The starting design is a nanobody that sits against a mostly helical face of Flp pilus assembly protein TadD from Parvularcula, possibly a single domain of that protein. All structures and outcomes here are computational predictions, not experimental measurements.

Target: MRLPFLVAAVLSPLVGSASADQSDPALGPLFEALAAPEGNAASVQSQIEDIWYRAPETGVGILFGRAIGAMNDGDTDLALVLIGHVNGLAPSFAEAWVLKGHALSRLGDNGAAALAYDQALSLEPRHYVAIARLGDLAVEAGDKRAGLDRYHDALLLNPHLDAVRERADRLRDETRAQEI

Starting nanobody: QVQLVESGGGSVQAGGSLRLSCAASGYTVTSYLNGWFRQAPGKEREGVAALSSRRGSTYYADSVKGRFTVSLDNAKNTVYLQMNSLKPEDTALYYCAAKDPQHPGGFLIELFDYWGQGTQVTVSA

Co-folded model of the target and the binder:
């Protein structure tokens, strides 16, 4: 299977898993392994994210792949149309709600983006990407404490998010300086 | 800590060439997904090119395919964007970015963790 950069069209289980999307029972052991302080964290994280990207049905996967392509091309309006169809056909597919959050954030509708990320989190509470993005939106809105709380929650799920830790550290320093 | 510093921007006439450089520190360019993005005035920031050394894959926006080439130099820990046959439509602020680790959804701007400050490319008719 050869896709230019977007590999979403190849969403079959790569390791013979019986499930797809965030409902795959393989995620539990993977998150346990991810939380460990040692080991091959990049490989474990890649496996989690591969499972998250598996659409529950082939037709949904094709539409999801096209939505990602539209996002990469900077055609956010087209992406939102395609995401809307994905949400309608597979409302329990958490990753499509995450993509909606990304798209709405690009358009500057941060309130709607937060709602989409929250919808994703109702389906996959362990979605450390969506949690970190909610942190970013909180910081952008001037609520540094809420942002810090979100970054810490993401780091509890995945302690290997070095960029998120760096943002949390910077935010903590800014908050401390302002309270003096 | 990760820093990305772009250089090589400037003004050039249509049909010309530029090479952008992104000097990375705090990470090894072969370990991360490296990308180039651009933003023209009044437009969304868009993906231009990306390179995953780990997966041996590259991405190019349709608008630049065949004209732009992304590459890296591991010894210098630097990522390059070679831009040939430049058009006025290529005028934009160009950013390099990095993502750790590679994400299967490819090269969504929202997933990139580290960003440079940008370098201006201006292509006159």
């Amino acid at each position: 299977m050869r896709l230019p950069f977007l590999v979403a069209a190849v969403l079959s289980p790569l390791v013979g898993s019986a499930s797809a999307d965030q409902s795959d029972p393989a995620l539990g052991p993977l998150f346990e392994a991810l939380a460990a302080p040692e080991g091959n964290a990049a490989s474990v994280q890649s496996q989690i994210e591969d499972i998250w990207y598996r659409a529950p049905e082939t037709g949904v996967g094709i539409l999801f792949g096209r939505a990602i392509g539209a996002m990469n091309d900077g055609d956010t309006d087209l992406a939102l149309v395609l995401i809307g169809h994905v949400n309608g056909l597979a409302p329990s597919f958490a990753e499509a709600w995450v993509l909606k959050g990304h798209a709405l954030s690009r358009l500057g509708d941060n309130g709607a983006a937060a709602l989409a990320y929250d919808q994703a989190l109702s389906l996959e509470p362990r979605h450390y990407v969506a949690i970190a993005r909610l942190g970013d939106l909180a910081v952008e809105a001037g609520d540094k404490r809420a942002g810090l709380d979100r970054y810490h929650d993401a780091l509890l799920l995945n302690p290997h998010l070095d960029a998120v830790r760096e943002r949390a550290d910077r935010l903590r320093d800014e908050t401390r300086a302002q309270e003096i | 800590q990760v820093q990305l510093v772009e250089s090589g921007g400037g003004s050039v006439q249509a049909g010309g060439s530029l090479r952008l450089s992104c000097a990375a520190s705090g990470y090894t360019v072969t370990s991360y997904l490296n990308g180039w993005f651009r933003q023209a005035p009044g437009k969304e920031r868009e993906g231009v090119a990306a390179l995953s050394s780990r997966r041996g894959s590259t991405y190019y926006a349709d608008s630049v395919k065949g004209r732009f080439t992304v590459s890296l130099d591991n010894a210098k820990n630097t990522v390059y964007l070679q831009m040939n046959s430049l058009k006025p439509e290529d005028t934009a602020l160009y950013y390099c970015a990095a993502k750790d680790p590679q994400h299967p959804g490819g090269f969504l701007i929202e997933l990139f963790d580290y960003w440079g400050q940008g370098t201006q490319v201006t292509v006159s008719a």

Residues are numbered sequentially along each chain, not by an antibody scheme. CDR3 supplies most of the interface. Its P101, H103 and P104 lie along the target's A42 to Y53 stretch, L108 rests on target M71 and L99, and E110 forms a salt bridge with target R106. Further along, D113 and Y114 meet target A163. In the framework, E44 and G47 hydrogen-bond to target T76 and N72, respectively.

Each trial alters the working design, the best so far, and changes always name nanobody residues.

## Trial 1: R55Q/P101L/F107Y

Nanobody R55 grazes target D50, P101 rests on target A42 and Q45, and F107 brushes target N72. The calculation strongly disfavors the variant, and no reliable pose emerges. Losing a charge near D50 or the stiffness of proline could matter, but the three changes cannot be separated.

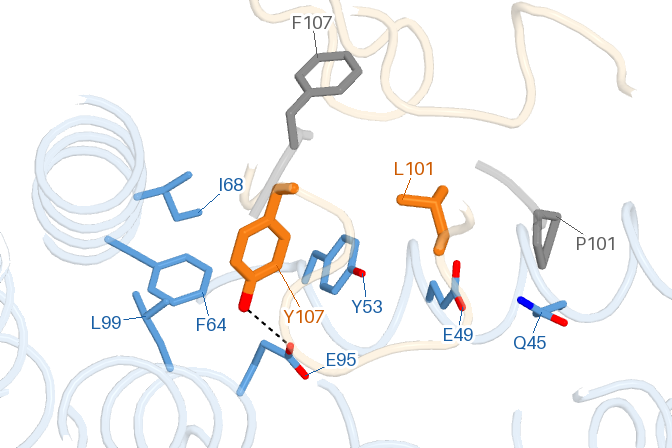
F107Y and P101L near target Q45, E49, Y53 and I68, with old side chains gray, new ones orange and target residues blue. Only one of the repeated predictions is pictured each time, with dashes for its possible hydrogen bonds; some don't hold up in repeat predictions, and the text doesn't count them.

## Trial 2: F107A/L111F

Both old residues make light contact, F107 with target N72 and L111 with target Y53, H102 and V129. Computed binding drops sharply, again without a dependable pose. Such faint contacts do not explain the loss, though these residues may help shape the loop.

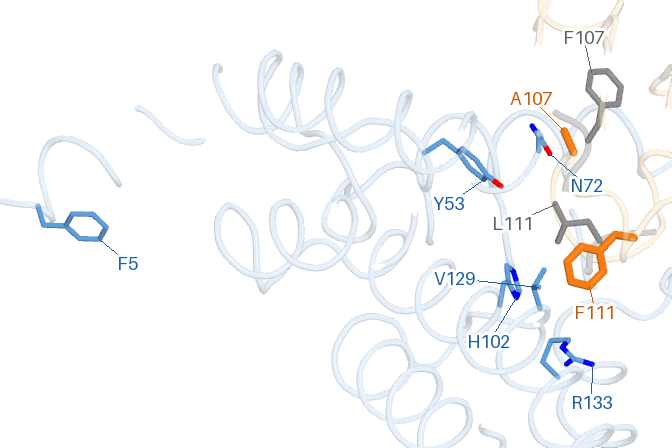
F107A and L111F with target Y53, N72, H102 and V129.

## Trial 3: P101T/P104N

Two prolines are replaced: P101, against target A42 and Q45, and P104, against target E49, D50 and Y53. The variant is predicted to bind more tightly and becomes the working design. T101 stays on Q45, N104 only skims Y53, and nanobody R54 gains a hydrogen bond to the target's A42 backbone. Since the changed sites lose contact, the benefit may come from letting the loop settle differently.

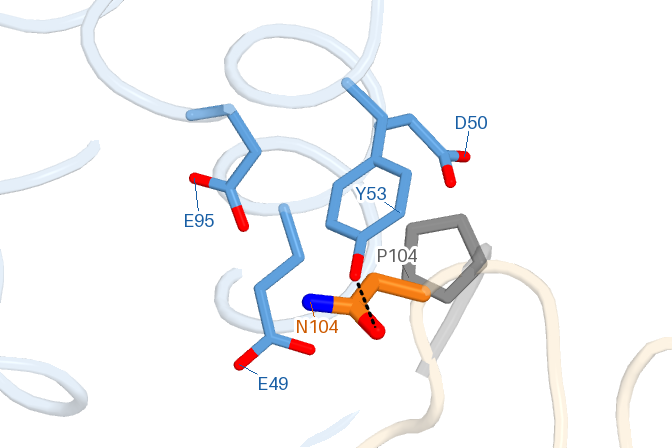
P104N beside target E49, D50 and Y53.

## Trial 4: H103K/E110Y

H103 now just reaches target E49, while E110 lies against target H102, R106 and R133, pairing with R106. These changes are expected to hurt badly, and the nanobody cannot be placed with confidence. Removing an acid from between two arginines is a plausible cause, although H103K may contribute.

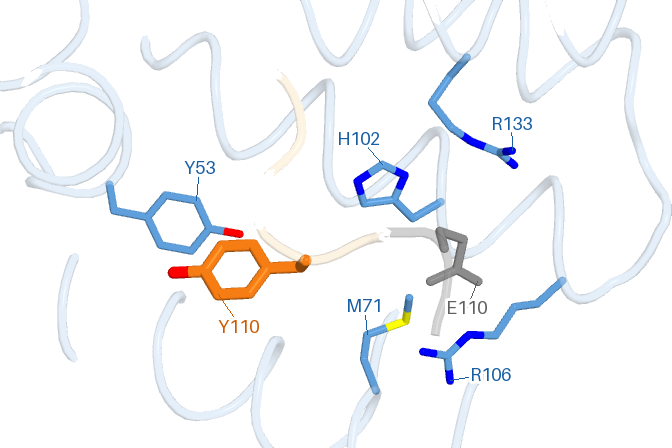
E110Y, overlaid on the earlier pose, with target H102, R106 and R133.

## Trial 5: Q102K/N104R/G105M

All three make marginal contact: Q102 with target S46 and E49, N104 with Y53, and G105 with I68. Predicted binding is much weaker. R104 reaches target D50 and M105 covers target Y53 and I68, but nanobody R54 leaves A42 and R55 loses a salt bridge to D50. The longer side chains may displace CDR2 from its partners.

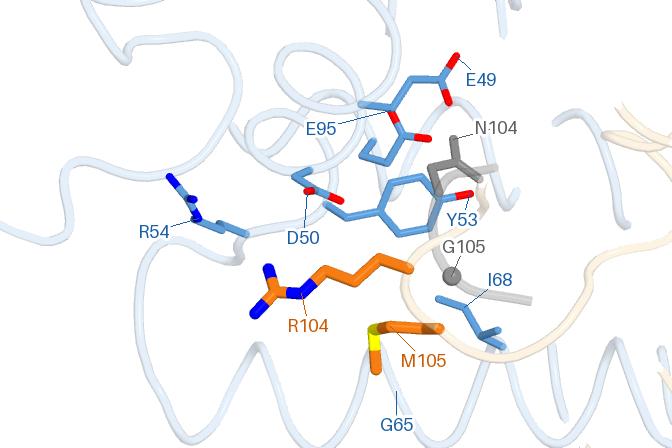
N104R and G105M near target E49, D50, Y53 and I68.

## Trial 6: G105R/G106Y/F107M

G105 skims target I68 and G106 skims target N72, on which F107 now rests. Computed binding goes up, and all three changes are carried forward. Y106 lies against target Y53 and I68, M107 hydrogen-bonds to N72 through its backbone, and R105 hardly engages. Filling the space beside a glycine plausibly helps outweigh the loss of nanobody R54's hydrogen bond.

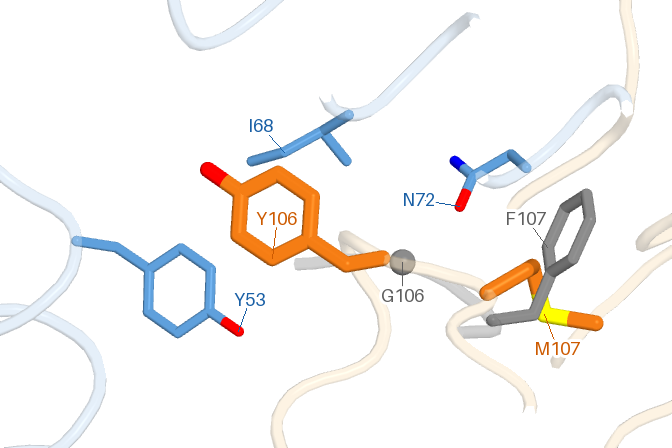
G106Y and F107M with target Y53, I68 and N72.

## Trial 7: D100A/Y114L

D100 hydrogen-bonds to the target's D162 backbone, and Y114 lies on target A163 and E166, hydrogen-bonding to the latter. The pair is heavily disfavored by the calculation. A100 only brushes target A42 and Q45, L114 has no lasting contact, and nanobody E110 packs less against target R106. Neither new side chain can hydrogen-bond, which probably loosens this edge of the site.

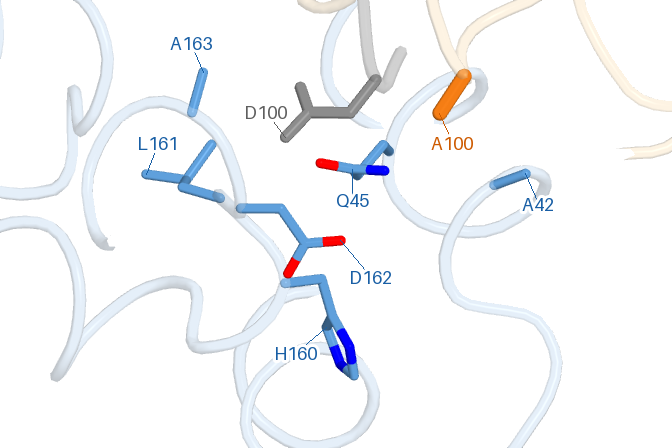
D100A near target A42, Q45 and H160 to A163.

## Trial 8: R54Y/E110I

Nanobody R54 rests on target A42, and E110 holds its salt bridge to target R106. Computed binding falls steeply. The nanobody adopts a different pose, with Y54 hydrogen-bonded to target S43 and I110 over by target Y53 and N72. Both replacements of E110 have now accompanied loss of the original pose, suggesting that it is an anchor, though neither was tested alone.

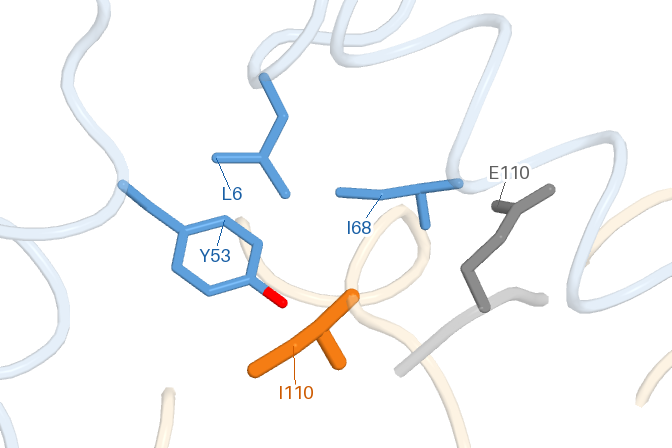
E110I, with the two binders overlaid, near target L6, Y53 and I68.

## Trial 9: D100N/Y106G/I109F

D100 bonds to the target's D162 backbone, Y106 covers target Y53 and I68, and I109 grazes target R106. The variant is predicted to bind far more weakly. N100 has no stable partner, G106 offers only a backbone bond to target N72, and F109 adds little. The pose shifts and framework E44 loses target T76, perhaps because two supports vanish together.

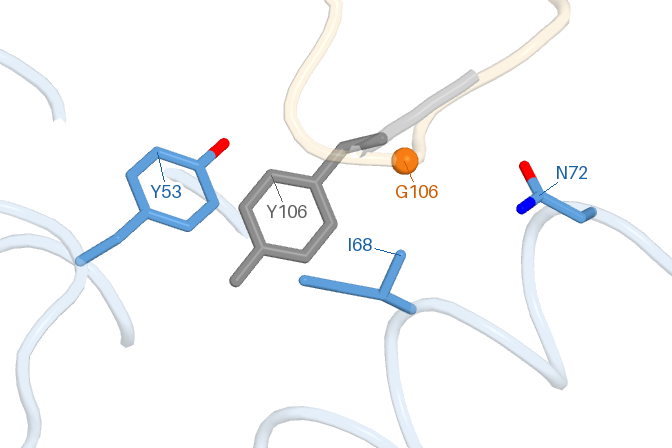
Y106G with target Y53, I68 and N72.

## Trial 10: H103N/Y106Q/L108I

H103 contacts target E49 and hydrogen-bonds to D50, Y106 sits on target Y53 and I68, and L108 on target M71 and L99. The calculation favors this set, making it the working design. Q106 both touches and hydrogen-bonds to Y53, and I108 lies against target M71 and H102. Nanobody Q102 and N103 form backbone bonds to target E49, as R105 does to N72. The loop seems better seated, though no single change can take the credit.

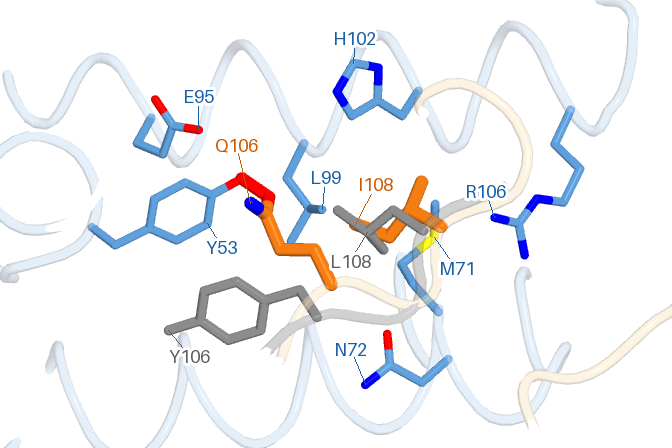
L108I and Y106Q with target Y53, M71, L99 and H102.

## Trial 11: R54V/R55S/Q102L

R54 touches target A42, R55 bonds to target S46 and D50, and Q102's backbone bonds to target E49. Computed binding goes down. V54 and L102 both find packing around A42, but S55 loses touch with the target. The added nonpolar contact apparently cannot replace R55's salt bridge and hydrogen bond.

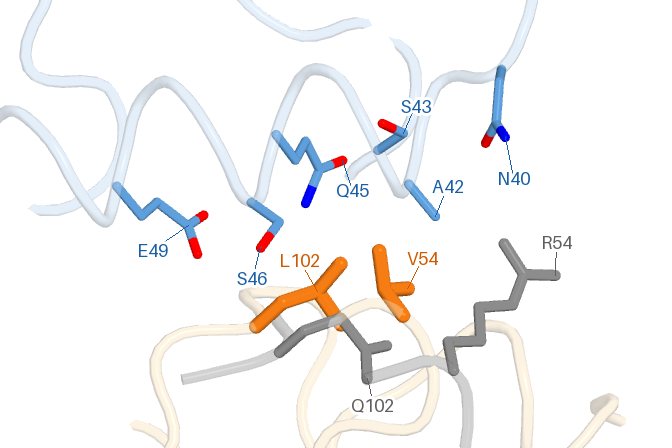
Q102L and R54V near target A42, S43, S46 and E49.

## Trial 12: R54Y/Y59F

In CDR2, R54 lies on target A42 and Y59 on target N72. Weaker binding is predicted. Y54 moves to target S43 and S46, while F59 keeps only a faint touch on N72. The missing hydroxyl may matter beside that polar residue, as may the charge lost at position 54.

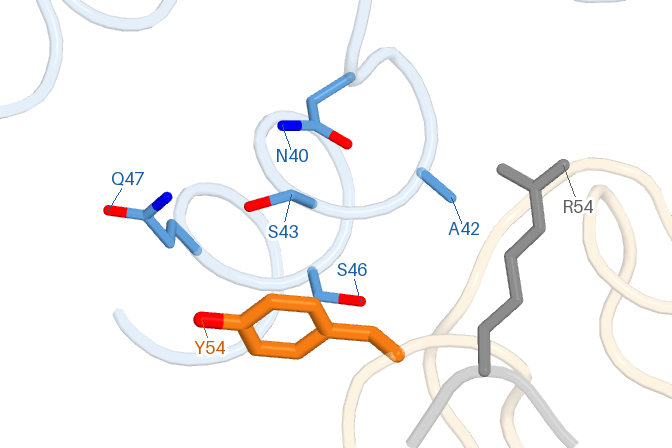
R54Y near target A42, S43 and S46.

## Trial 13: Y32I/Q106Y/I108Y

CDR1's Y32 hydrogen-bonds to target D162, Q106 does so to target Y53, and I108 contacts target M71 and H102. The combination is expected to hurt. I32 disengages, Y106 rests on target I68, and Y108 spreads across target Y53, M71, L99 and H102. Yet the backbone bonds to target E49 and nanobody Y114's bond to E166 disappear, so the extra bulk may unseat the loop.

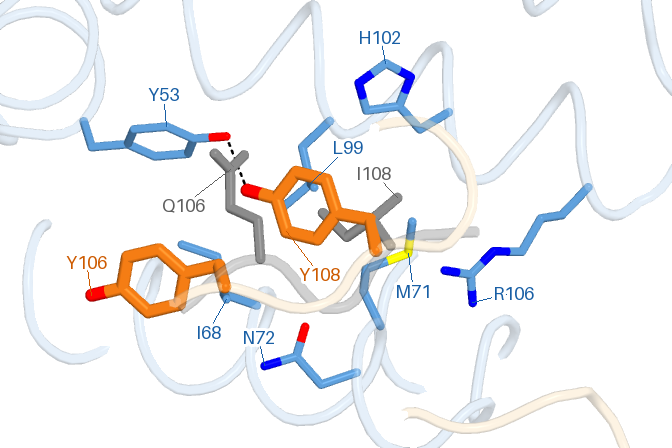
I108Y and Q106Y with target Y53, I68, M71, L99 and H102.

## Trial 14: T101I/R105I/I108V

T101 lies against target E49, R105's backbone bonds to target N72, and I108 meets target M71 and H102. The calculation disfavors this variant by a wide margin. I101 turns to target Q45 and L161, I105 loses contact, and nanobody Q102 gives up its bond to E49. V108 keeps both partners and adds a backbone bond to N72, so suspicion falls more on the two new isoleucines.

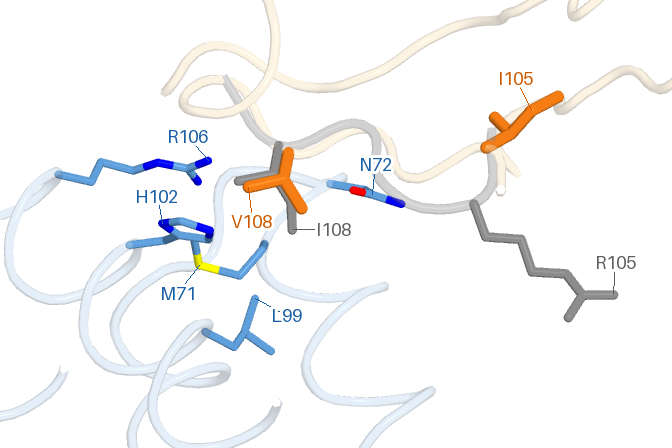
I108V and R105I near target M71, N72 and H102.

## Trial 15: N104P/R105D

N104 has no consistent target contact, and R105 bonds to target N72 through its backbone. Computed binding rises, and both changes are kept. P104, the original residue, remains off the target, D105 preserves the backbone bond, and nanobody N103 loses its bond to target E49. The contacts do not explain the gain, which might reflect a stiffer loop.

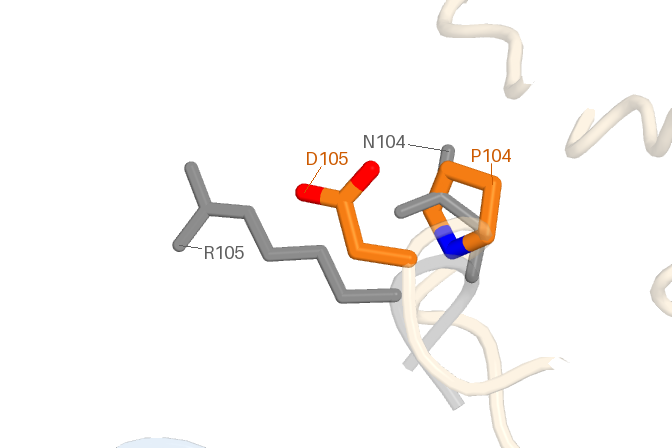
R105D and N104P, with no target residue close enough to draw.

## Trial 16: Y59L/D105N/I109A

Y59 packs against target N72, D105's backbone bonds to it, and I109 leans on target R106. This variant is predicted to bind more weakly. L59 barely reaches N72, N105 only brushes target I68, and A109 retains little contact with R106. Loosening the hold on both N72 and R106 is the likely cost.

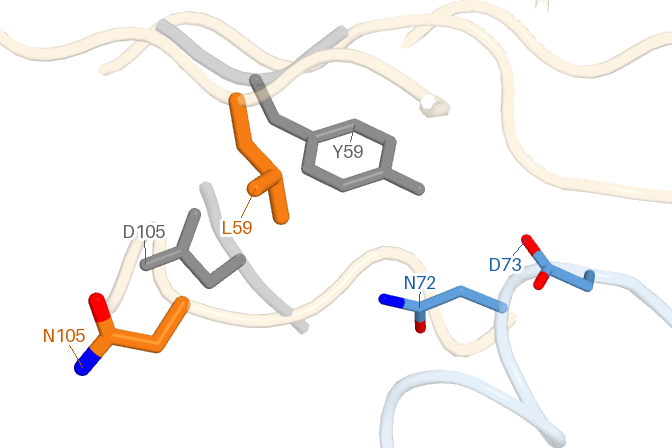
D105N and Y59L near target N72 and D73.

## What the predictions favor

The best design comes from trial 15 and differs from the start by P101T/H103N/G105D/G106Q/F107M/L108I. Its modelled interface is confident, and it is predicted to bind far more tightly than the starting nanobody.

Final nanobody: QVQLVESGGGSVQAGGSLRLSCAASGYTVTSYLNGWFRQAPGKEREGVAALSSRRGSTYYADSVKGRFTVSLDNAKNTVYLQMNSLKPEDTALYYCAAKDTQNPDQMIIELFDYWGQGTQVTVSA

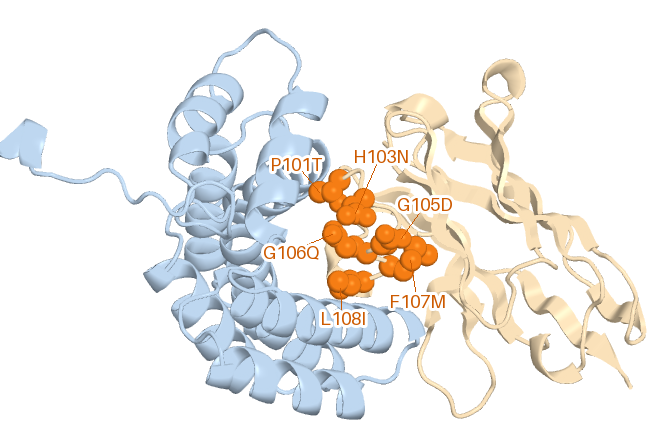
The final complex, with the target pale blue, the nanobody pale orange and side chains that differ from the start as orange spheres.

Because changes came in groups, preferences at single positions remain inferences. The predictions favor complementary charges across the site: an acid at nanobody 110 for target R106, another at 113 for target R167, and arginine at 55 for target D50. At the center, target N72 takes backbone bonds from nanobody G47, D105 and M107, with Y59 packed alongside, and framework E44 holds nearby target T76.

The calculations also favor a medium-sized aliphatic residue at nanobody 108 against target M71, a side chain such as glutamine at 106 to meet target Y53, and threonine at 101 beside target E49. Around target D162 to E166, they favor keeping the nanobody's polar Y32, D100 and Y114. What they suggest avoiding is trading these charged and hydrogen-bonding groups for nonpolar ones, or adding bulk that wins local contact while pulling the loops from their other partners.